Side-chain mutations in a minibinder against bis(5'-nucleosyl)-tetraphosphatase [asymmetrical]

Target sequence: MPIEKSAGAVIFRKEKDTIEYLLLHYQAKHWDFPKGNIEKGEKLEDTVRREVKEETGIENIKFALGFKEAIKYFYKLKGRNIFKIVTFFLAETKTKEVKISWEHTGFEWLPYEEALEQLTFKNAKEILKKANEFISRESI

Starting binder, 68 residues: DKEEEARQEAIDFAREISRRVTGDPDGFDQEIEVNRLGENEFEVFLTVFPYSKPFPVREKFTVFLRER

This is the structural model for those sequences.
Amino acid sequence: MPIEKSAGAVIFRKEKDTIEYLLLHYQAKHWDFPKGNIEKGEKLEDTVRREVKEETGIENIKFALGFKEAIKYFYKLKGRNIFKIVTFFLAETKTKEVKISWEHTGFEWLPYEEALEQLTFKNAKEILKKANEFISRESI
Amino acid sequence: DKEEEARQEAIDFAREISRRVTGDPDGFDQEIEVNRLGENEFEVFLTVFPYSKPFPVREKFTVFLRER
């Protein structure tokens, strides 16, 4: 069974007294975080920087030390069974401007509860919960 | 009708996964339960009863019927 590996990030910014998370709307009509396939020889953080820049135009991100969470799932593609692992980092940006790629149809900066409701998949919601708890616990 | 077809498709996929990951040479029984979480997201509960062992093995995993 082929294994597919991707990396992405929960991107957040500070808006006065609140935290806002960046969600992307994909052509497949779901809301998710920026992420993409890891290229050969690439460190995970480099994958994240590359994919975030490509998908959102954001270059200035600061990784939150100690946050690294994965989701794992199976899916079918043209009769093949694929096992996928996506590793998510947590990263802060001071950049509000977003320039989405052609692969996306929209974006939103949302506070936690709205972002949680907007996310399409349960396993993405679980990642957001962990990220939000991490930010609170670490006072970052 | 369409909901039942999607659920059955997820069950069939879970059976394929179980055959690949269980692999007990003496055989086994299994129980598969599928919860649909959304249009393309399913939660699978798998219980395997290997004939070679006195205890069942339980697993939970996420399945997408098409690329996410």

The site on the target, asymmetrical bis(5'-nucleosyl)-tetraphosphatase, centres on a strand running from Lys72 to Leu77, with three consecutive aromatics, Tyr73, Phe74 and Tyr75. Around it lie the target's Met1, Asn81 and Phe83, and a stretch from Phe121 to Glu126 where a loop enters a helix. The starting binder pairs its third strand with the target strand through backbone hydrogen bonds, while its first helix, other strands and C-terminal tail add side-chain contacts.

All structures and binding effects here are computed rather than measured, and may be mistaken. Each trial starts from the baseline, meaning the best design so far. Mutations are always in the binder, and any residue numbered above 68 belongs to the target.

1. Introduced into the binder's tail, R66D is predicted to be a large improvement for binding. Arg66 only grazes the target's Tyr75 and Lys76, and Asp66 stays at the edge of Lys76. Replacing a positive charge with a negative one beside a lysine plausibly helps, even without a salt bridge. The binder's helix also changes partners: Glu9 gains a hydrogen bond to Asn81, and Phe13 trades Tyr75, Lys76 and Asn81 for the target's Met1 and Phe83. R66D is carried forward.

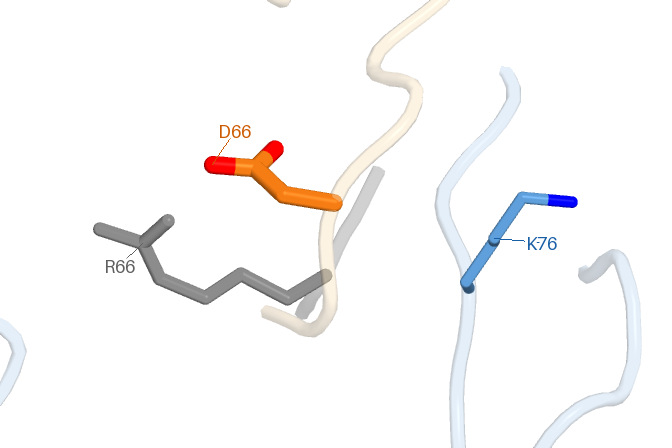
R66D beside the target's Lys76, with the old side chain in gray, the new one in orange and the target residue in blue. Here and below, any dashes link polar atoms that lie close in one sampled model; the text counts only contacts that most of the models share.

2. Against the target, the E59Y variant is predicted to perform far worse than the baseline. Glu59, on the third strand, forms a salt bridge with the target's Lys72, whereas tyrosine finds no lasting partner. The helix contacts gained in trial 1 also revert. The charge pair appears to be worth more here than added aromatic surface, and Glu59 stays.

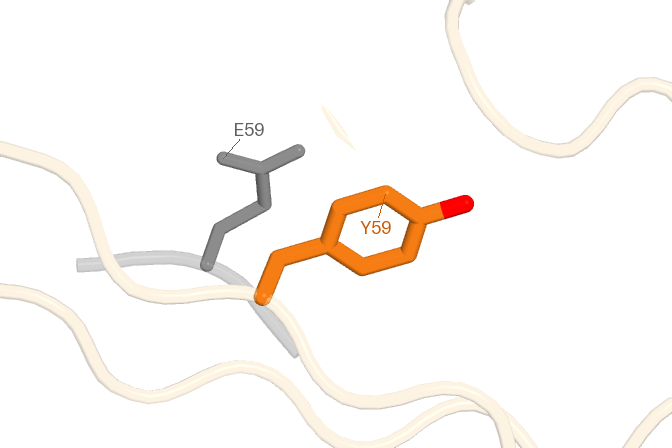
E59Y, with the old binder laid onto the new pose and no target residue near enough to be drawn.

3. The F64Y variant is modelled as a far worse binder than the baseline. On the third strand, either ring nestles among the target's Tyr73, Tyr75 and Phe121, with the backbone bonded to Phe74. The losses are on the second strand, where Glu41 and Glu43 each give up a contact with Lys122. Accommodating the hydroxyl may disturb that neighbouring patch. Phe64 is kept.

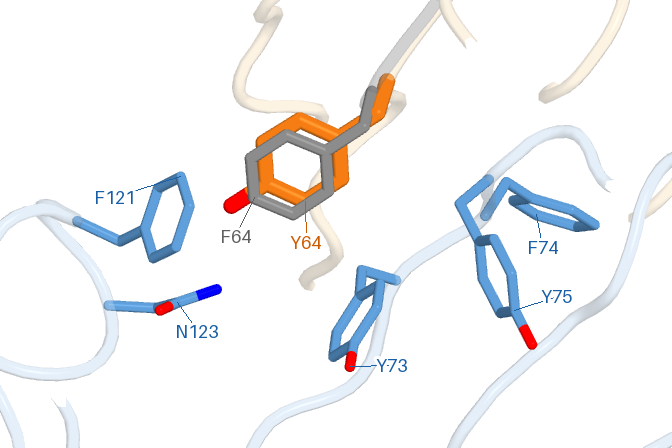
F64Y among the target's Tyr73, Phe74, Tyr75, Phe121 and Asn123.

4. Introduced together, F13S and T62N are a large predicted setback. In the helix, Ser13 still touches Phe74 and hydrogen-bonds to Asn81, but no longer reaches the target's Met1 and Phe83. On the third strand, Asn62 keeps the backbone bonds to Lys72 and Phe74, while threonine's hydrogen bond to Asn123 becomes a simple contact. Lost hydrophobic burial is a likely cost, though the two effects cannot be separated. Neither mutation is kept.

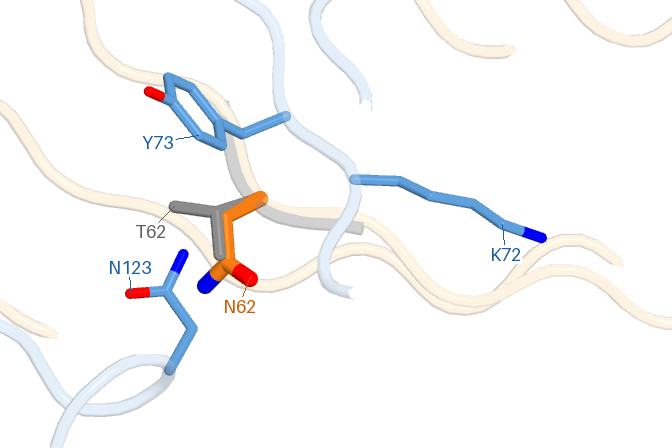
T62N with the target's Lys72, Tyr73 and Asn123.

5. Against the target, the variant carrying E9V and E41Y is expected to perform better than the baseline. Position 9 in the helix exchanges its hydrogen bond to Asn81 for nonpolar contact with the target's Phe74. On the second strand, Tyr41 does much as glutamate does, lying against Phe121 and bonding to the backbone of Lys122, although the binder's Arg68 loses touch with Phe121. This trial alone cannot divide the credit. Both mutations are carried forward.

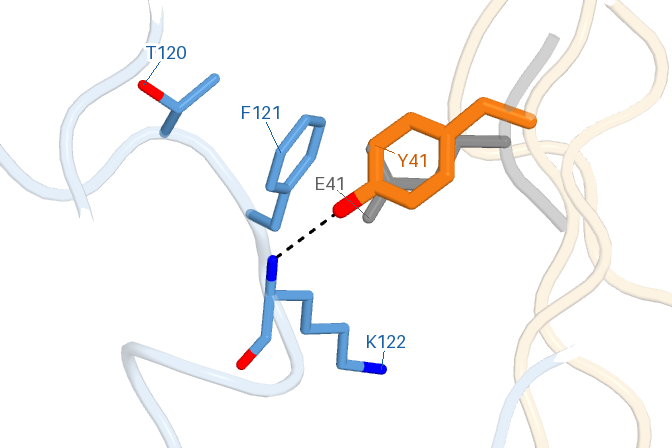
E41Y with the target's Thr120, Phe121 and Lys122.

6. The Y41E variant, which restores glutamate while keeping Val9, is computed to be a better binder than the baseline. Position 41 retains the same partners, Arg68 returns to Phe121, and the tail's backbone bond to Lys76 passes from Arg68 to Asp66. This design becomes the baseline. It differs from that of trial 1 only by E9V, so the gain in trial 5 can be assigned to valine, probably because it helps cover the target's Phe74.

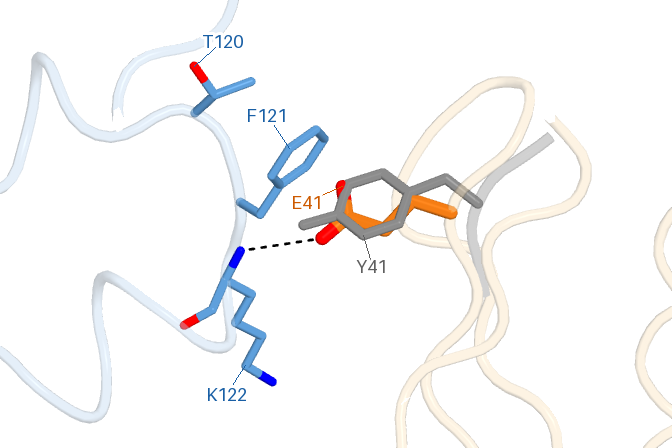
Y41E with the target's Thr120, Phe121 and Lys122.

7. In this binder, F13V with E41N is predicted to be a large setback. Val13 reaches Phe74 but loses the target's Met1 and Phe83. Asn41 only brushes Phe121 and lacks the hydrogen bond to the Lys122 backbone. The salt bridge from the binder's Glu5 to Lys76 also disappears. Both new side chains may be too short, but either could account for most of the loss. The baseline stands.

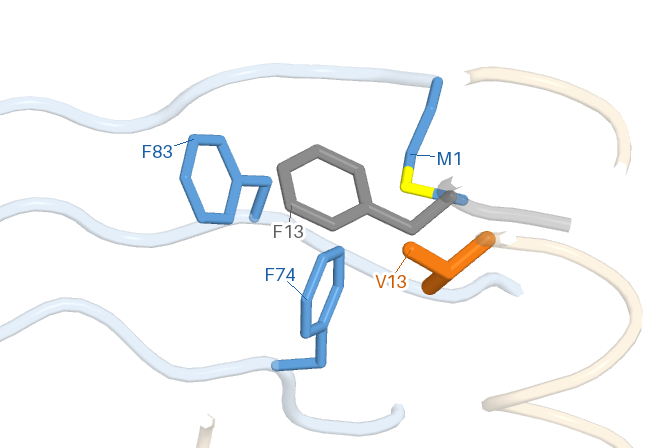
F13V with the target's Met1, Phe74 and Phe83.

8. Against the target, V63W is modelled as performing far worse than the baseline. Val63, on the third strand, hardly meets Phe74, whereas tryptophan rests against it and hydrogen-bonds to Asn81. However, the binder's Asp66 loses its backbone bond to Lys76. The bulky ring may loosen the end of the strand pairing at a cost greater than its new contacts repay. Val63 stays.

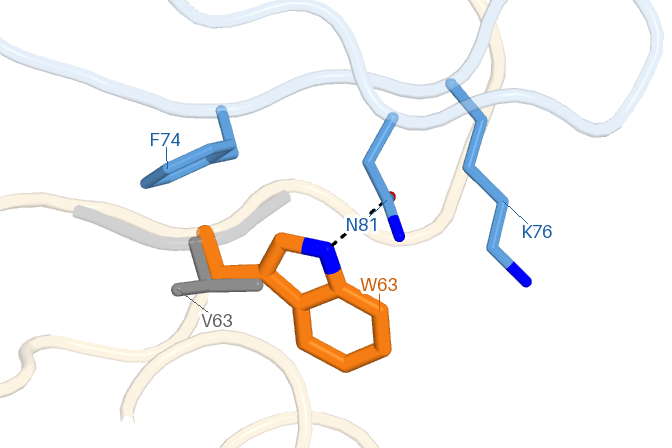
V63W with the target's Phe74, Lys76 and Asn81.

9. F64Y, now made in the design containing Val9, gives a worse predicted binder than the baseline. Tyr64 keeps phenylalanine's three aromatic neighbours and adds a hydrogen bond to the target's Asn123, while the binder's Val63 gains contact with Phe74. These contacts do not explain the decline, though its direction agrees with trial 3. The mutation is dropped.

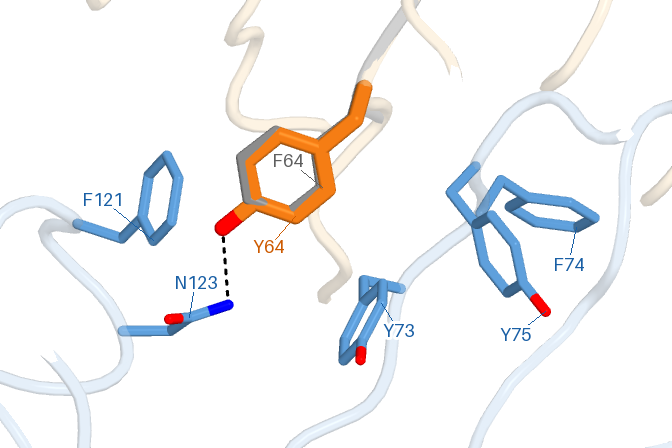
F64Y with the target's Tyr73, Phe74, Tyr75, Phe121 and Asn123.

10. Introduced at the binder's C-terminus, R68K is predicted to be neutral for binding. Arg68 lies against the target's Tyr75 and Phe121. Lysine keeps Tyr75, takes over the backbone bond to Lys76 from Asp66, and approaches the like charge of Lys84. The binder's Glu67 meanwhile gains contacts with Lys78 and Gly79. The tail seems to have alternative arrangements of similar value, and the baseline is unchanged.

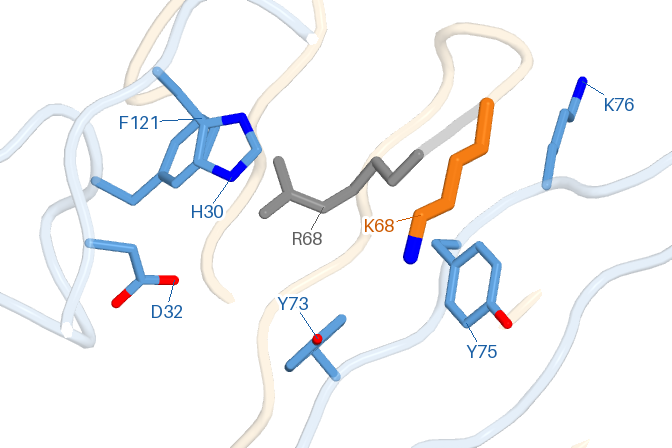
R68K with the target's His30, Asp32, Tyr73, Tyr75, Lys76 and Phe121.

11. Against the target, the R68T variant is expected to perform on par with the baseline. Threonine keeps the contact with Phe121 and gives up Tyr75. Taken with the lysine result, this suggests that neither arginine's length nor its charge is essential at the end of the tail. Arg68 remains.

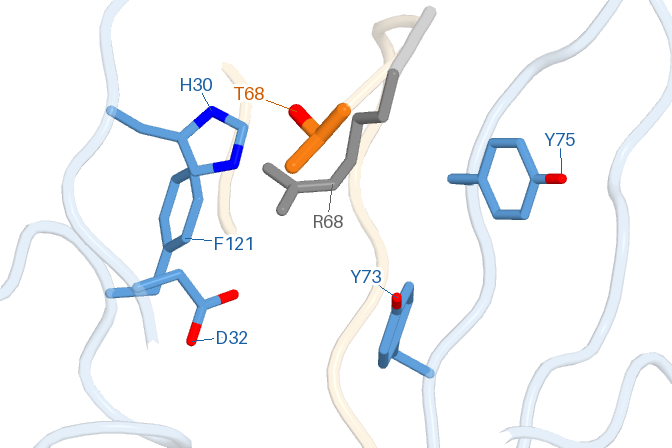
R68T with the target's His30, Asp32, Tyr73, Tyr75 and Phe121.

12. The R20V variant is computed to be about as good a binder as the baseline. Arg20, in the helix, only skims the target's Met1 and Ile3, and valine makes no persistent contact. Such a peripheral position apparently has little to lose. The mutation is not carried forward.

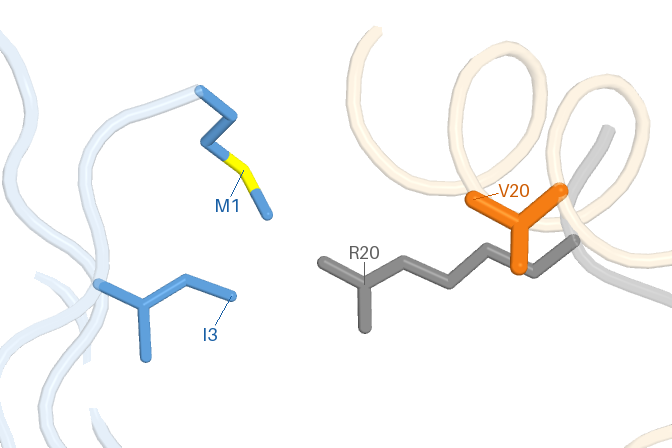
R20V with the target's Met1 and Ile3.

13. Introduced into the third strand, T62I is a predicted setback. Isoleucine preserves the backbone bonds to Lys72 and Phe74 and adds contact with the target's Asn123, but the binder's Glu41 loses both Phe121 and the Lys122 backbone, and Arg68 also leaves Phe121. A larger, nonpolar group beside Asn123 may unsettle this corner of the site. Thr62 is kept.

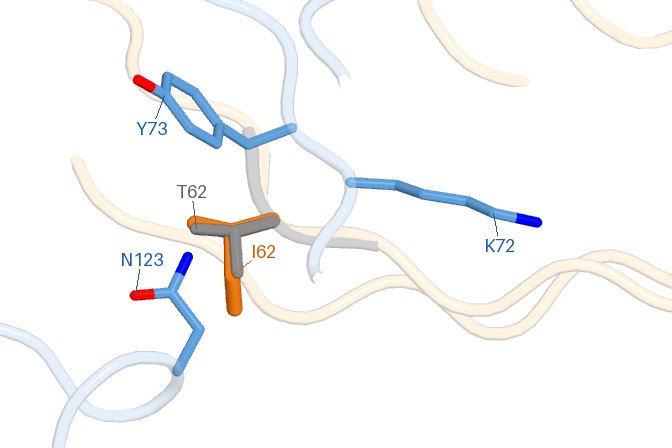
T62I with the target's Lys72, Tyr73 and Asn123.

14. Against the target, T62S combined with F64Y is predicted to perform on par with the baseline. Both positions keep their backbone bonds, and both now hydrogen-bond to Asn123. So does the binder's Arg68, which also gains a salt bridge to the target's Asp32. Since F64Y alone falls behind this same baseline, serine appears to offset its cost, perhaps by leaving more room for the hydroxyl. With no net gain, the pair is not adopted.

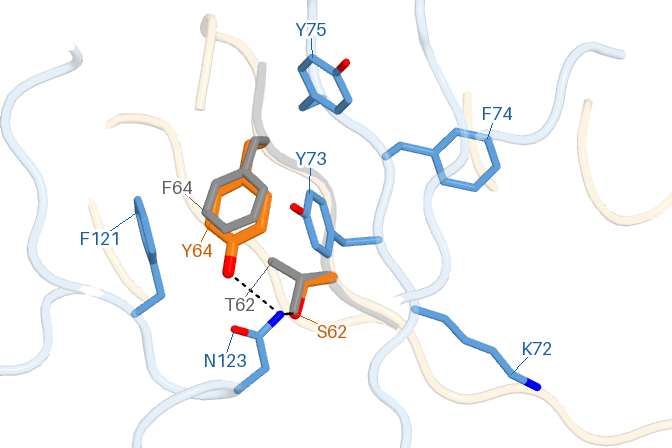
T62S and F64Y with the target's Lys72, Tyr73, Phe74, Tyr75, Phe121 and Asn123.

15. The F64Q variant is modelled as a far worse binder than the baseline. Glutamine still touches Tyr73, Tyr75 and Phe121, but a flexible polar amide is probably a poor substitute for a ring among these aromatics. Two salt bridges also go, from the binder's Glu43 to Lys122 and from its Lys60 to Glu126. Phe64 stays.

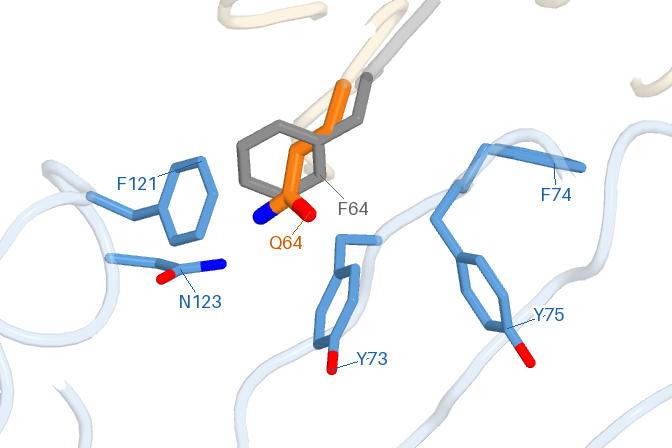
F64Q with the target's Tyr73, Phe74, Tyr75, Phe121 and Asn123.

16. Introduced into the second strand, E41K is a large predicted setback. Glutamate leans on Phe121 and accepts a hydrogen bond from the Lys122 backbone. A lysine side chain cannot accept that bond, and here it makes no stable target contact. The binder's Leu37 and Glu43 lose Lys122 as well, consistent with the new positive charge repelling it. Glu41 is kept.

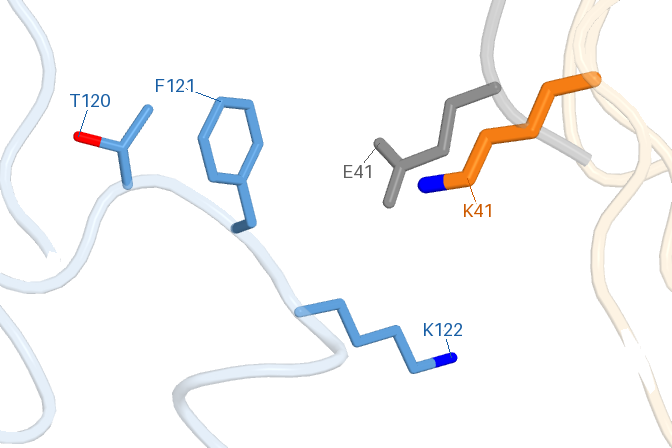
E41K with the target's Thr120, Phe121 and Lys122.

17. Against the target, V63Y is expected to perform far worse than the baseline. Like tryptophan, tyrosine makes fuller contact with Phe74 than valine does and bonds to Asn81, while the binder's Asp66 loses its backbone bond to Lys76. The same pattern from two aromatics suggests that this position has little room for bulk. The baseline stands.

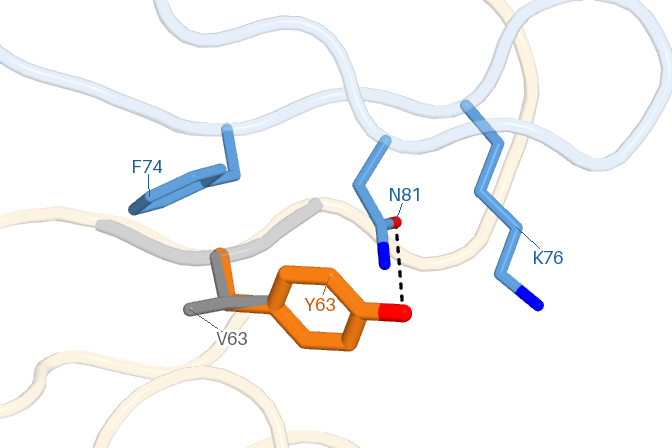
V63Y with the target's Phe74, Lys76 and Asn81.

18. The variant with T62W and F64E is predicted to be a far worse binder than the baseline. Both positions retain their backbone bonds, and Trp62 spreads over the target's Ile71, Asn123 and Glu126. Glu64 places a charge among the three aromatics, and the binder's Glu43 loses its salt bridge to Lys122. Crowding at 62 and the cost of burying a carboxylate at 64 could both contribute. Neither mutation is kept.

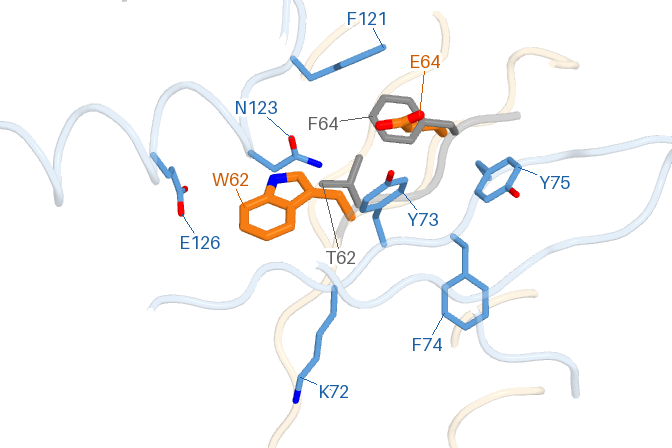
T62W and F64E with the target's Lys72, Tyr73, Phe74, Tyr75, Phe121, Asn123 and Glu126.

The best design overall is that of trial 6, which differs from the start by E9V and R66D. It is predicted to bind far better than the starting design, and its interface is modelled with confidence.

Final sequence: DKEEEARQVAIDFAREISRRVTGDPDGFDQEIEVNRLGENEFEVFLTVFPYSKPFPVREKFTVFLDER

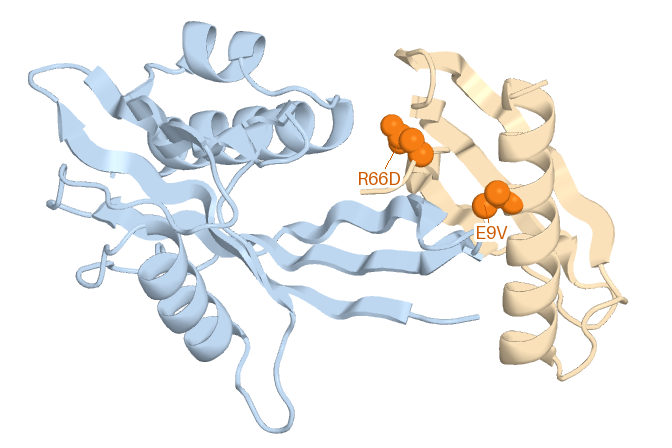
The whole final complex, with the target in pale blue, the binder in pale orange and the side chains that differ from the start as orange spheres.

For this target, the predictions favor a binder strand paired with the backbone of Lys72 and Phe74, carrying a small polar residue at 62, a compact valine at 63 and phenylalanine at 64 to sit among Tyr73, Tyr75 and Phe121. From the helix they favor hydrophobic cover for the target's Phe74, supplied by Val9 and probably Phe13, although the latter is changed only alongside other mutations.

Around that core, the predictions favor acidic binder residues near the target's lysines: Glu59 at Lys72, Asp66 near Lys76, and Glu41 at the backbone of Lys122, whose side chain pairs with Glu43. Binder positions 20 and 68 tolerate the replacements tried. The changes to avoid are aromatics at 63, bulk at 62, a positive charge at 41 or 66, loss of the acid at 59, and polar groups at 64, where tyrosine breaks even only alongside Ser62.